A tyrosine, able both to pack its ring and to form hydrogen bonds, sits on a strand near the C-terminal helix of the target, a VRR-NUC domain protein from Enterococcaceae.

Target: MQIENDIENYLIRKTEMLGGLCLKFVSPGRRGVPDRIILIDGKTFFVELKRPGGFLRKDQLKMKEKFEKQGINVYVVDTKQKADVLLNITQQ

Starting nanobody: EVQVVESGGGLVQPGGSLRLSCAASGFRFGETIIKIGWYRQAPGNQHERVAIIRSDGSKKYPDSVKGRFTISRDNAKNTGYLQMNSLKSEDTAVYYCATLVRRWNSNNVLYWGQGTQVTVSS

Computed backbone of the complex, before any changes:
């Protein structure tokens, strides 16, 4: 079972290997914001990291919906495999 | 909610062929598939992209499978396919389908399936 910290470190490393930035995202006073913002090749999107089998809390789901209403994607990543796929399929 | 299901894996001898299917269902009105991608992972290895097809029909393959694998899609059925020919033992892996879907609000969502095992062995 992968732990969330391992998956986060993997996402950071792979993003940087591709020439992008994977930065911690914090919004003081707001609950449920995504864990990471990714900037790569002129694209911006956010990632919620979960341990395998993890699910979004209600505040995270509501915040994801708010981001999406503004045209900003928030992806849920709970394995190294999903991190690889996300970085690959969103490049183009 | 969209679900993605892979099928068509199995045991095959070197030089053989398999056709994988990636069926997506559960779409809401206005949702469309932008890209379908096939990825694989063998134990101890990193994930590898093996094919992508975009909505305009353009396709990409890494050198490891170029000329042997063909991706296609049937937009009416929301289904992607991966034809794998001239299979080698190094193609042994779990194959995953990833589907990038544009939602009604213009946001994109990525859906993955559970994977299907492909084993190439004498």
């Amino acid at each position: 079972m992968q732990i969330e910290n391992d998956i986060e470190n993997y996402l950071i490393r792979k993003t940087e290997m591709l020439g992008g930035l994977c930065l911690k995202f914090v919004s003081p006073g707001r609950r449920g914001v995504p864990d990471r913002i990714i900037l790569i090749d002129g694209k911006t999107f956010f990632v919620e990291l979960k341990r395998p089998g993890g699910f979004l809390r209600k505040d995270q789901l509501k915040m994801k919906e708010k981001f999406e209403k503004q045209g900003i994607n928030v992806y849920v990543v709970d394995t190294k495999q999903k991190a690889d796929v996300l970085l690959n399929i969103t490049q183009q | 909610e969209v679900q993605v299901v892979e099928s068509g894996g199995g045991l095959v001898q070197p030089g053989g062929s398999l056709r994988l299917s990636c069926a997506a269902s559960g779409f809401r009105f206005g949702e469309t598939i932008i890209k379908i991608g096939w990825y694989r992972q063998a134990p101890g290895n990193q994930h590898e992209r093996v094919a992508i097809i975009r909505s305009d029909g353009s396709k990409k393959y890494p050198d490891s499978v170029k000329g042997r694998f063909t991706i296609s899609r049937d937009n009416a059925k929301n289904t992607g396919y991966l034809q794998m020919n001239s299979l080698k033992s190094e193609d042994t892996a779990v194959y995953y389908c990833a589907t990038l879907v544009r939602r009604w609000n213009s946001n994109n969502v990525l859906y993955w399936g559970q994977g299907t095992q492909v084993t190439v062995s004498s």

The structures and outcomes here all come from a model, and none has been checked by experiment. Numbering runs sequentially along each chain, not by an antibody scheme, and every substitution is in the binder. The model cannot place the starting nanobody on the target with confidence.

## Trial 1: Positions 60 and 110

What do Lys60Thr in CDR2 and Leu110Tyr in CDR3 do?

Prediction: The design ranks lower than the start. Removing a charge and adding a ring leaves its placement uncertain, so contacts offer no explanation.

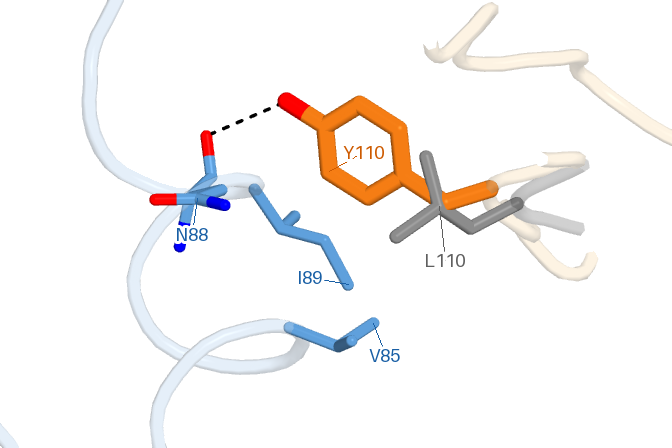
Leu110Tyr near target Val85, Asn88 and Ile89, with the old binder overlaid on the new pose (old side chain gray, new orange, target blue). Only one of the repeated predictions is pictured each time, with dashes for its possible hydrogen bonds; a bond that most other predictions lack is treated as absent in the text.

## Trial 2: Positions 100 and 105

What about Leu100Ile and Asn105Arg, both in CDR3?

Prediction: This pair ranks lower. One moves a branch point and the other adds positive charge, but no reliable interface emerges.

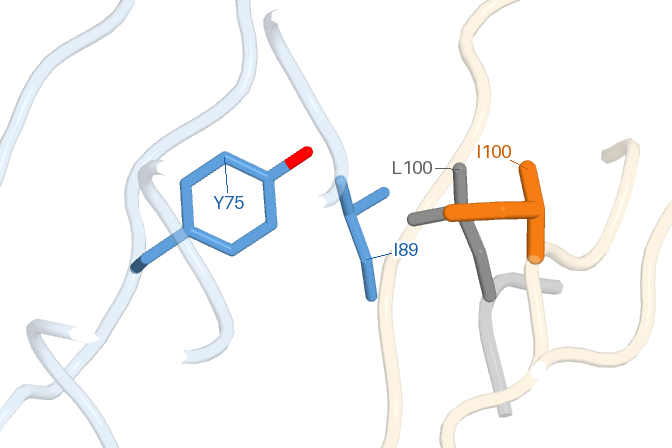
Leu100Ile with target Tyr75 and Ile89.

## Trial 3: Positions 35 and 52

How do Lys35Phe in CDR1 and Ile52Val in CDR2 fare?

Prediction: By the model, binding is less likely. With a ring replacing a charge and a shorter side chain at 52, the pose remains unresolved.

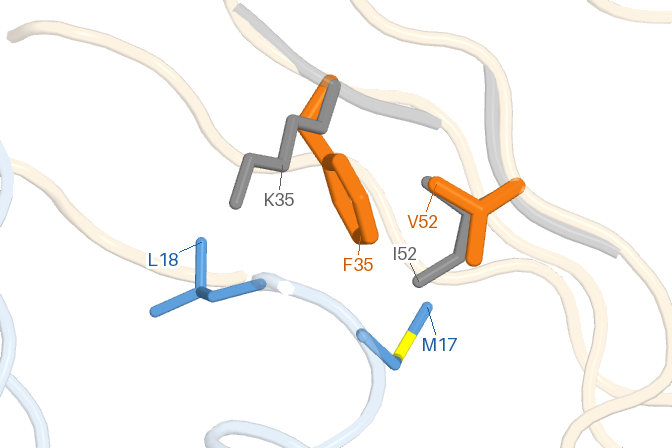
Lys35Phe and Ile52Val near target Met17 and Leu18, with the old binder overlaid on the new pose.

## Trial 4: Positions 54 and 108

What follows from Arg54Lys in CDR2 with Asn108Gly in CDR3?

Prediction: It ranks lower. Lysine keeps the charge and glycine allows more backbone freedom, but there are no dependable contacts to interpret.

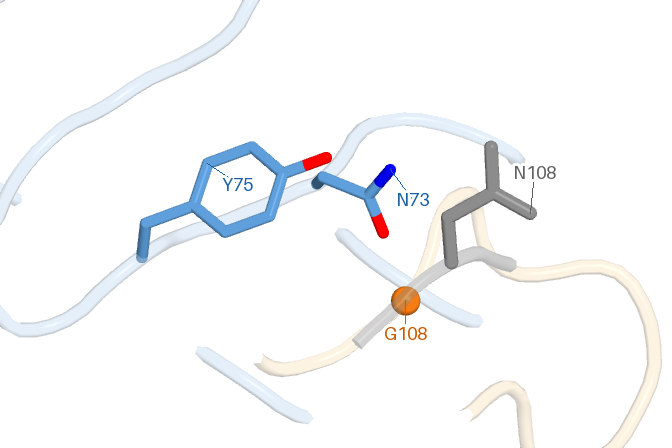
Asn108Gly with target Asn73 and Tyr75.

## Trial 5: Positions 54 and 100

What if Arg54Lys comes with Leu100Phe?

Prediction: This also ranks lower, so the start remains the best design so far. A bulkier, aromatic residue at 100 leaves the placement in doubt.

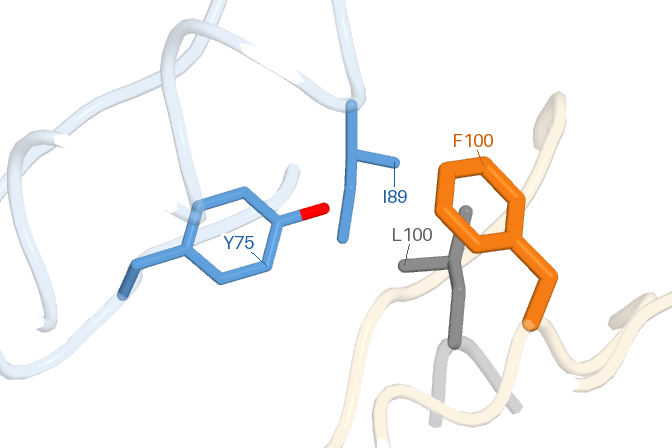
Leu100Phe with target Tyr75 and Ile89.

## Trial 6: Positions 54 and 110

And if Arg54Lys comes with Leu110Val?

Prediction: The design ranks far higher, and both substitutions carry forward. A defined pose appears, in which Val110 makes a backbone hydrogen bond to target Tyr75 and nestles against Tyr75, Leu86 and Ile89. The shorter, beta-branched valine plausibly fits this hydrophobic junction of strand and helix better than leucine.

Binder Lys54 only grazes target Gln92 and has already featured in two losing pairs. That points toward valine, although neither substitution is tested alone.

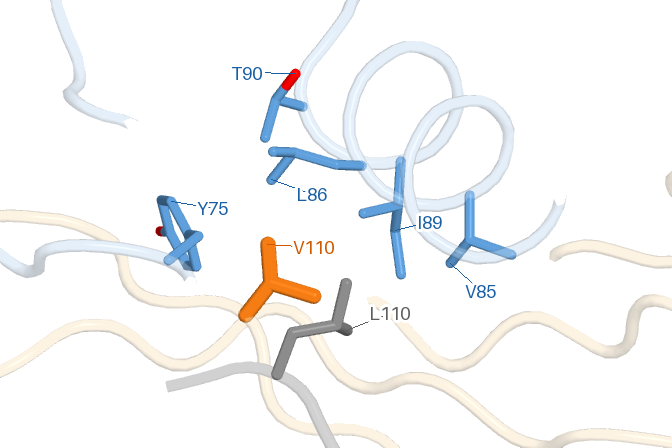
Leu110Val with target Tyr75, Val85, Leu86, Ile89 and Thr90.

## Trial 7: Positions 109 and 110

What happens with Val109Gln and Val110Leu?

Prediction: The variant ranks far lower than the best design so far. Val109 rests on target Asn73 beforehand, next to Val110 on Tyr75; afterward the pose is uncertain. Both valines may suit an extended backbone alongside the target's strand.

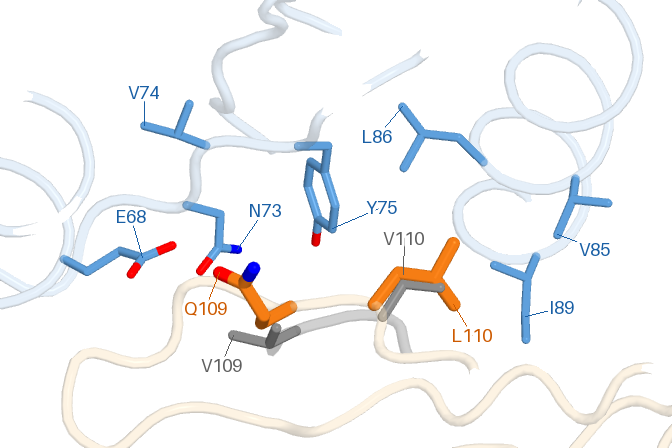
Val109Gln and Val110Leu with target Glu68, Asn73, Val74, Tyr75, Val85, Leu86 and Ile89.

## Trial 8: Positions 105 and 107

How does CDR3 take Asn105Pro and Asn107Leu?

Prediction: The design ranks lower. Position 105 loses its faint contact with target Gln70 and Gly71, while 107 trades a hydrogen bond to Gly71's backbone for packing against Glu68, Ile72 and Asn73.

Binder Arg103 gains a salt bridge to target Glu68, but Val109 leaves target Asn73, and the backbone bond to Tyr75 passes from binder Val110 to Asn108. The loop seems to slip, perhaps costing more than the new contacts repay.

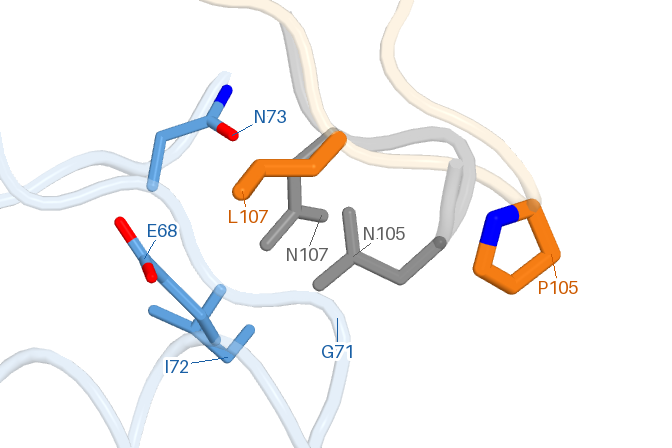
Asn105Pro and Asn107Leu near target Glu68, Gly71, Ile72 and Asn73, with the old binder overlaid on the new pose.

## Trial 9: Positions 37 and 110

What do Gly37Leu in CDR1 and Val110Tyr bring?

Prediction: The model finds binding much less likely. Gly37 just reaches target Ile89, which Val110 also contacts, and enlarging both leaves no trustworthy pose. Crowding is a reasonable guess, though either could be responsible.

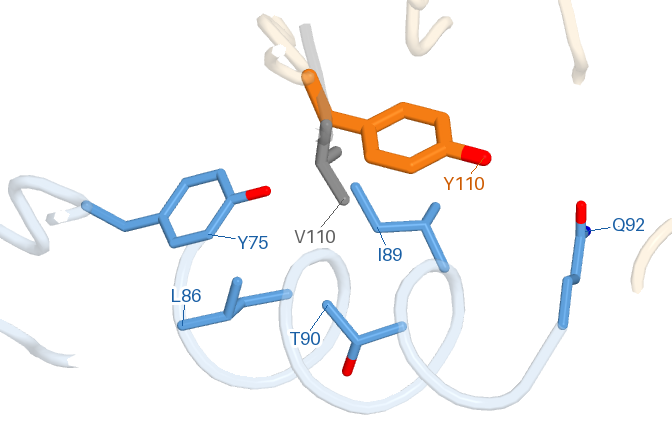
Val110Tyr with target Tyr75, Leu86, Ile89, Thr90 and Gln92.

## Trial 10: Positions 35 and 99

Where do Lys35Asn and, in CDR3, Thr99Phe leave the design?

Prediction: It ranks about level, and the pair is not kept. Lys35 hydrogen-bonds to the backbone of target Ile89 and Gln91, whereas the shorter asparagine reaches only Ile89. Position 99 merely brushes Ile89 either way.

Gains elsewhere, including binder Ile52 against target Ile89, may offset losses that include Val110's bond to target Tyr75.

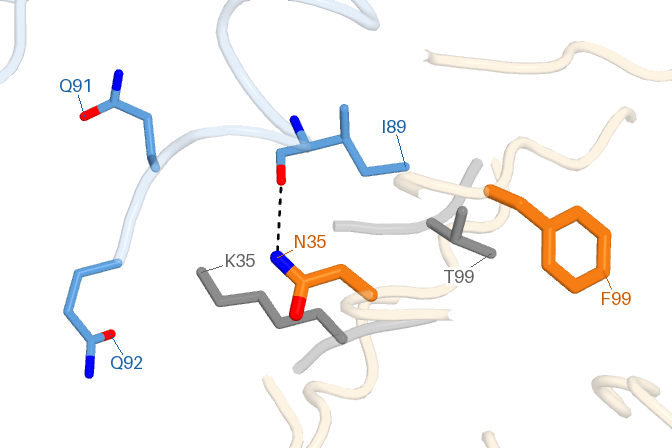
Lys35Asn and Thr99Phe with target Ile89, Gln91 and Gln92.

## Trial 11: Positions 105 and 110

What comes of Asn105Gly with Val110Leu?

Prediction: It ranks far lower. The pose becomes unreliable, and since Asn105 has only slight contact with the target, suspicion falls on leucine fitting poorly among target Tyr75, Leu86 and Ile89. Glycine could also loosen the loop.

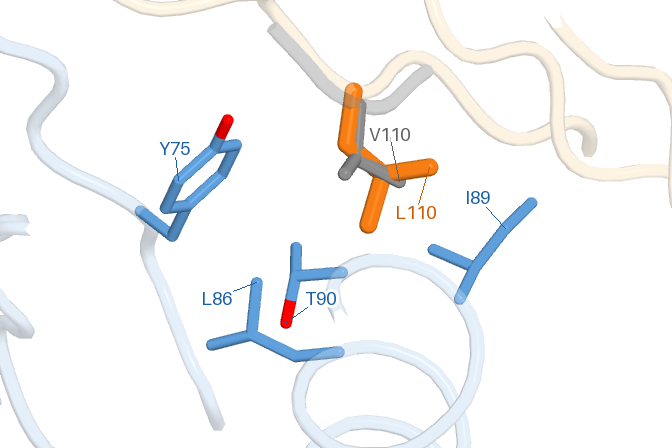
Val110Leu with target Tyr75, Leu86, Ile89 and Thr90.

## Trial 12: Positions 100 and 107

How about Leu100Arg with Asn107Ser?

Prediction: Binding is far less likely, by the model. Leu100 lies against target Ile89 and Asn107 bonds to target Gly71's backbone, but the variant has no clear placement. Arginine may bring charge into a greasy contact, and serine may be too short for the bond.

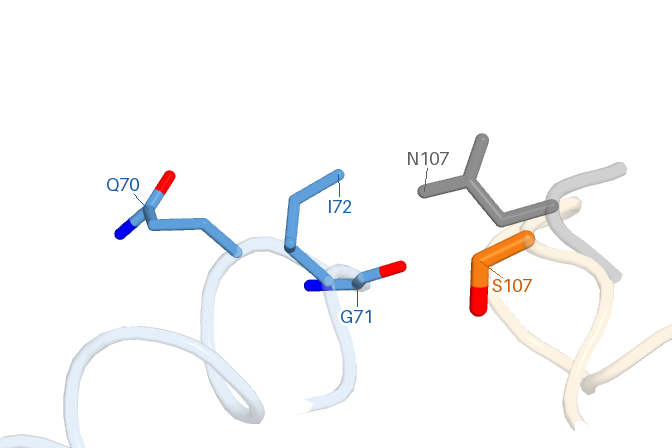
Asn107Ser near target Gln70, Gly71 and Ile72, with the variant overlaid on the earlier pose.

## Trial 13: Positions 105 and 110

What do two threonines, Asn105Thr and Val110Thr, do?

Prediction: They rank far lower. The model loses confidence in the pose. Threonine has nearly valine's shape but swaps a methyl for a hydroxyl, so the patch around target Leu86 may require a nonpolar partner. Position 105 could contribute too.

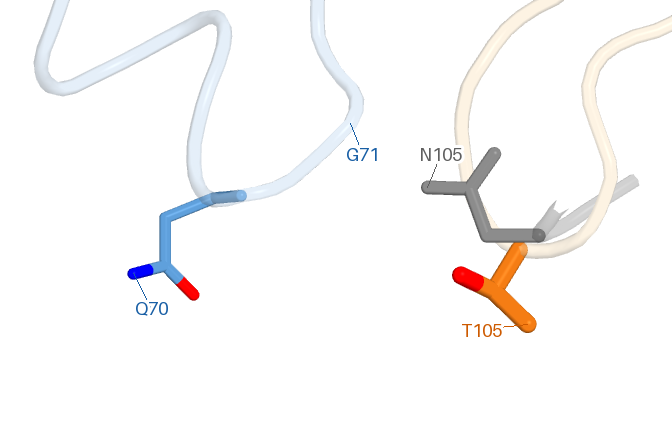
Asn105Thr near target Gln70 and Gly71, with the variant overlaid on the earlier pose.

## Trial 14: Positions 105 and 110

What if Asn105Phe accompanies Val110Leu?

Prediction: The result ranks far lower. No dependable interface remains. Restoring leucine now loses heavily with three different partners, strengthening the inference that the surface beside target Tyr75 prefers valine.

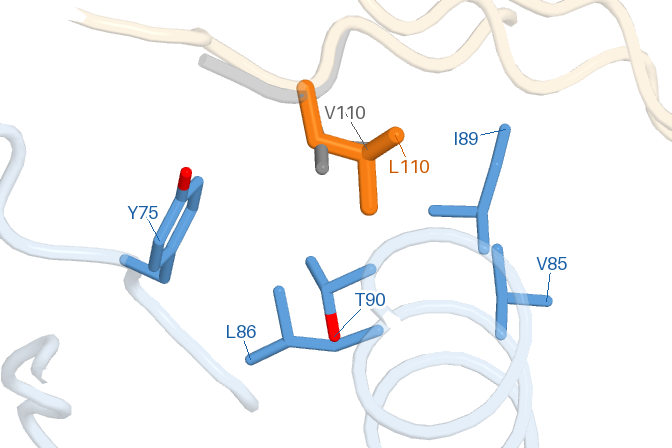
Val110Leu near target Tyr75, Val85, Leu86, Ile89 and Thr90, with the variant overlaid on the earlier pose.

## Trial 15: Positions 29 and 107

How do Phe29Pro in CDR1 and Asn107Ile fare?

Prediction: By the model, binding is far more likely, and both substitutions carry forward. Position 107 gives up its bond to target Gly71 and packs against Ile72, one hydrophobic residue meeting another. In the binder's framework, Arg40 gains a backbone hydrogen bond to target Gln81, and Trp112 settles against target Val85.

Position 29 makes no lasting target contact before or after, but proline might stiffen CDR1, so the credit belongs to the pair.

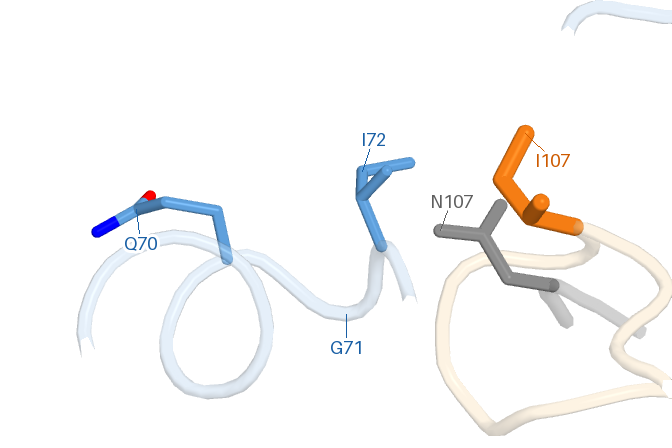
Asn107Ile with target Gln70, Gly71 and Ile72.

## Trial 16: Positions 35 and 105

What follows from Lys35Asp and Asn105Tyr?

Prediction: The variant ranks far lower. In the best design so far, Lys35 bonds to the backbone of target Ile89 and Gln91, and Asn105 now bonds to that of target Gln70 and Gly71. The variant cannot be placed reliably. Aspartate cannot donate hydrogen bonds to backbone carbonyls, as lysine and asparagine can, and tyrosine may be too bulky at 105.

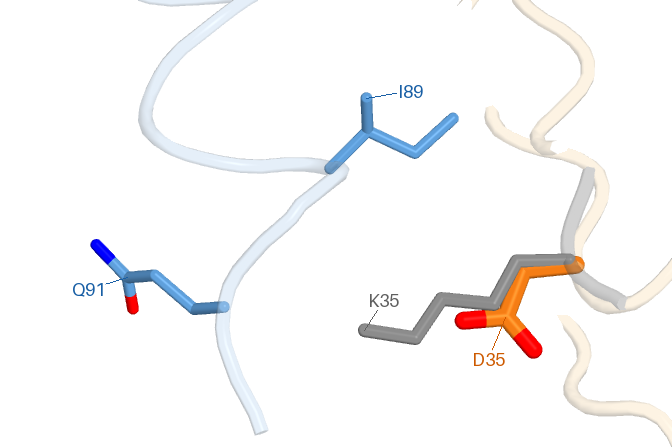
Lys35Asp near target Ile89 and Gln91, with the variant overlaid on the earlier pose.

## Trial 17: Positions 100 and 107

What about Leu100Asp with Ile107Met?

Prediction: This ranks far lower. The pair alters the packing on target Ile89 and Ile72, and the pose becomes uncertain. As with arginine, a charge at 100 probably suits Ile89 poorly, though flexible methionine may share the blame.

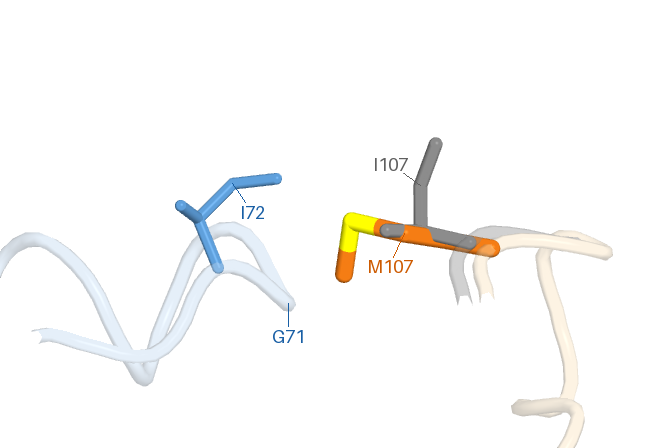
Ile107Met near target Gly71 and Ile72, with the variant overlaid on the earlier pose.

## What the target wants

The overall best comes from trial 15 and carries Phe29Pro, Arg54Lys, Asn107Ile and Leu110Val. It ranks far higher than the start, with a predicted interface of moderate confidence.

Final design: EVQVVESGGGLVQPGGSLRLSCAASGFRPGETIIKIGWYRQAPGNQHERVAIIKSDGSKKYPDSVKGRFTISRDNAKNTGYLQMNSLKSEDTAVYYCATLVRRWNSINVVYWGQGTQVTVSS

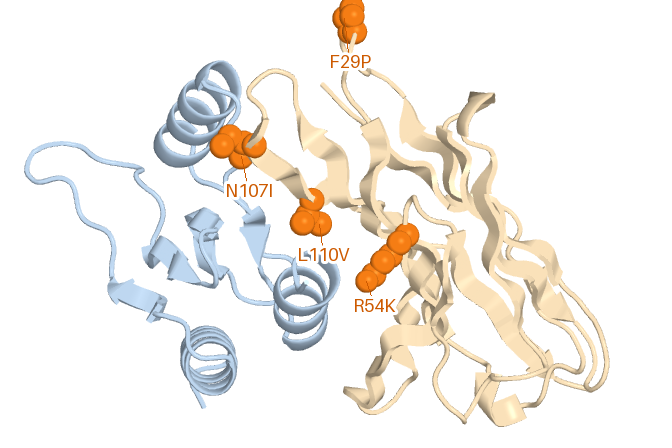
The final complex, with the target pale blue, the binder pale orange and side chains that differ from the start as orange spheres.

The predictions favor a compact hydrophobic center on target Tyr75, Val85, Leu86 and Ile89, supplied by binder Val110, Leu100 and Trp112, with a backbone hydrogen bond from Val110 to Tyr75. Beside it, branched nonpolar side chains at binder 107 and 109 cover target Ile72 and Asn73.

At the edges, they favor hydrogen-bond donors facing the target's backbone: lysine or perhaps asparagine at 35, and asparagine at 105. Binder Lys54 bonds to target Gln92, while framework residues, including Tyr39 and His47, line the target's helix but are never varied.

Because substitutions always come in pairs, each preference is an inference. With that caution, the predictions argue against larger or polar residues at 110, charge at 100, an acid at 35, bulk at 37, and changes that slide CDR3 along the target's strand.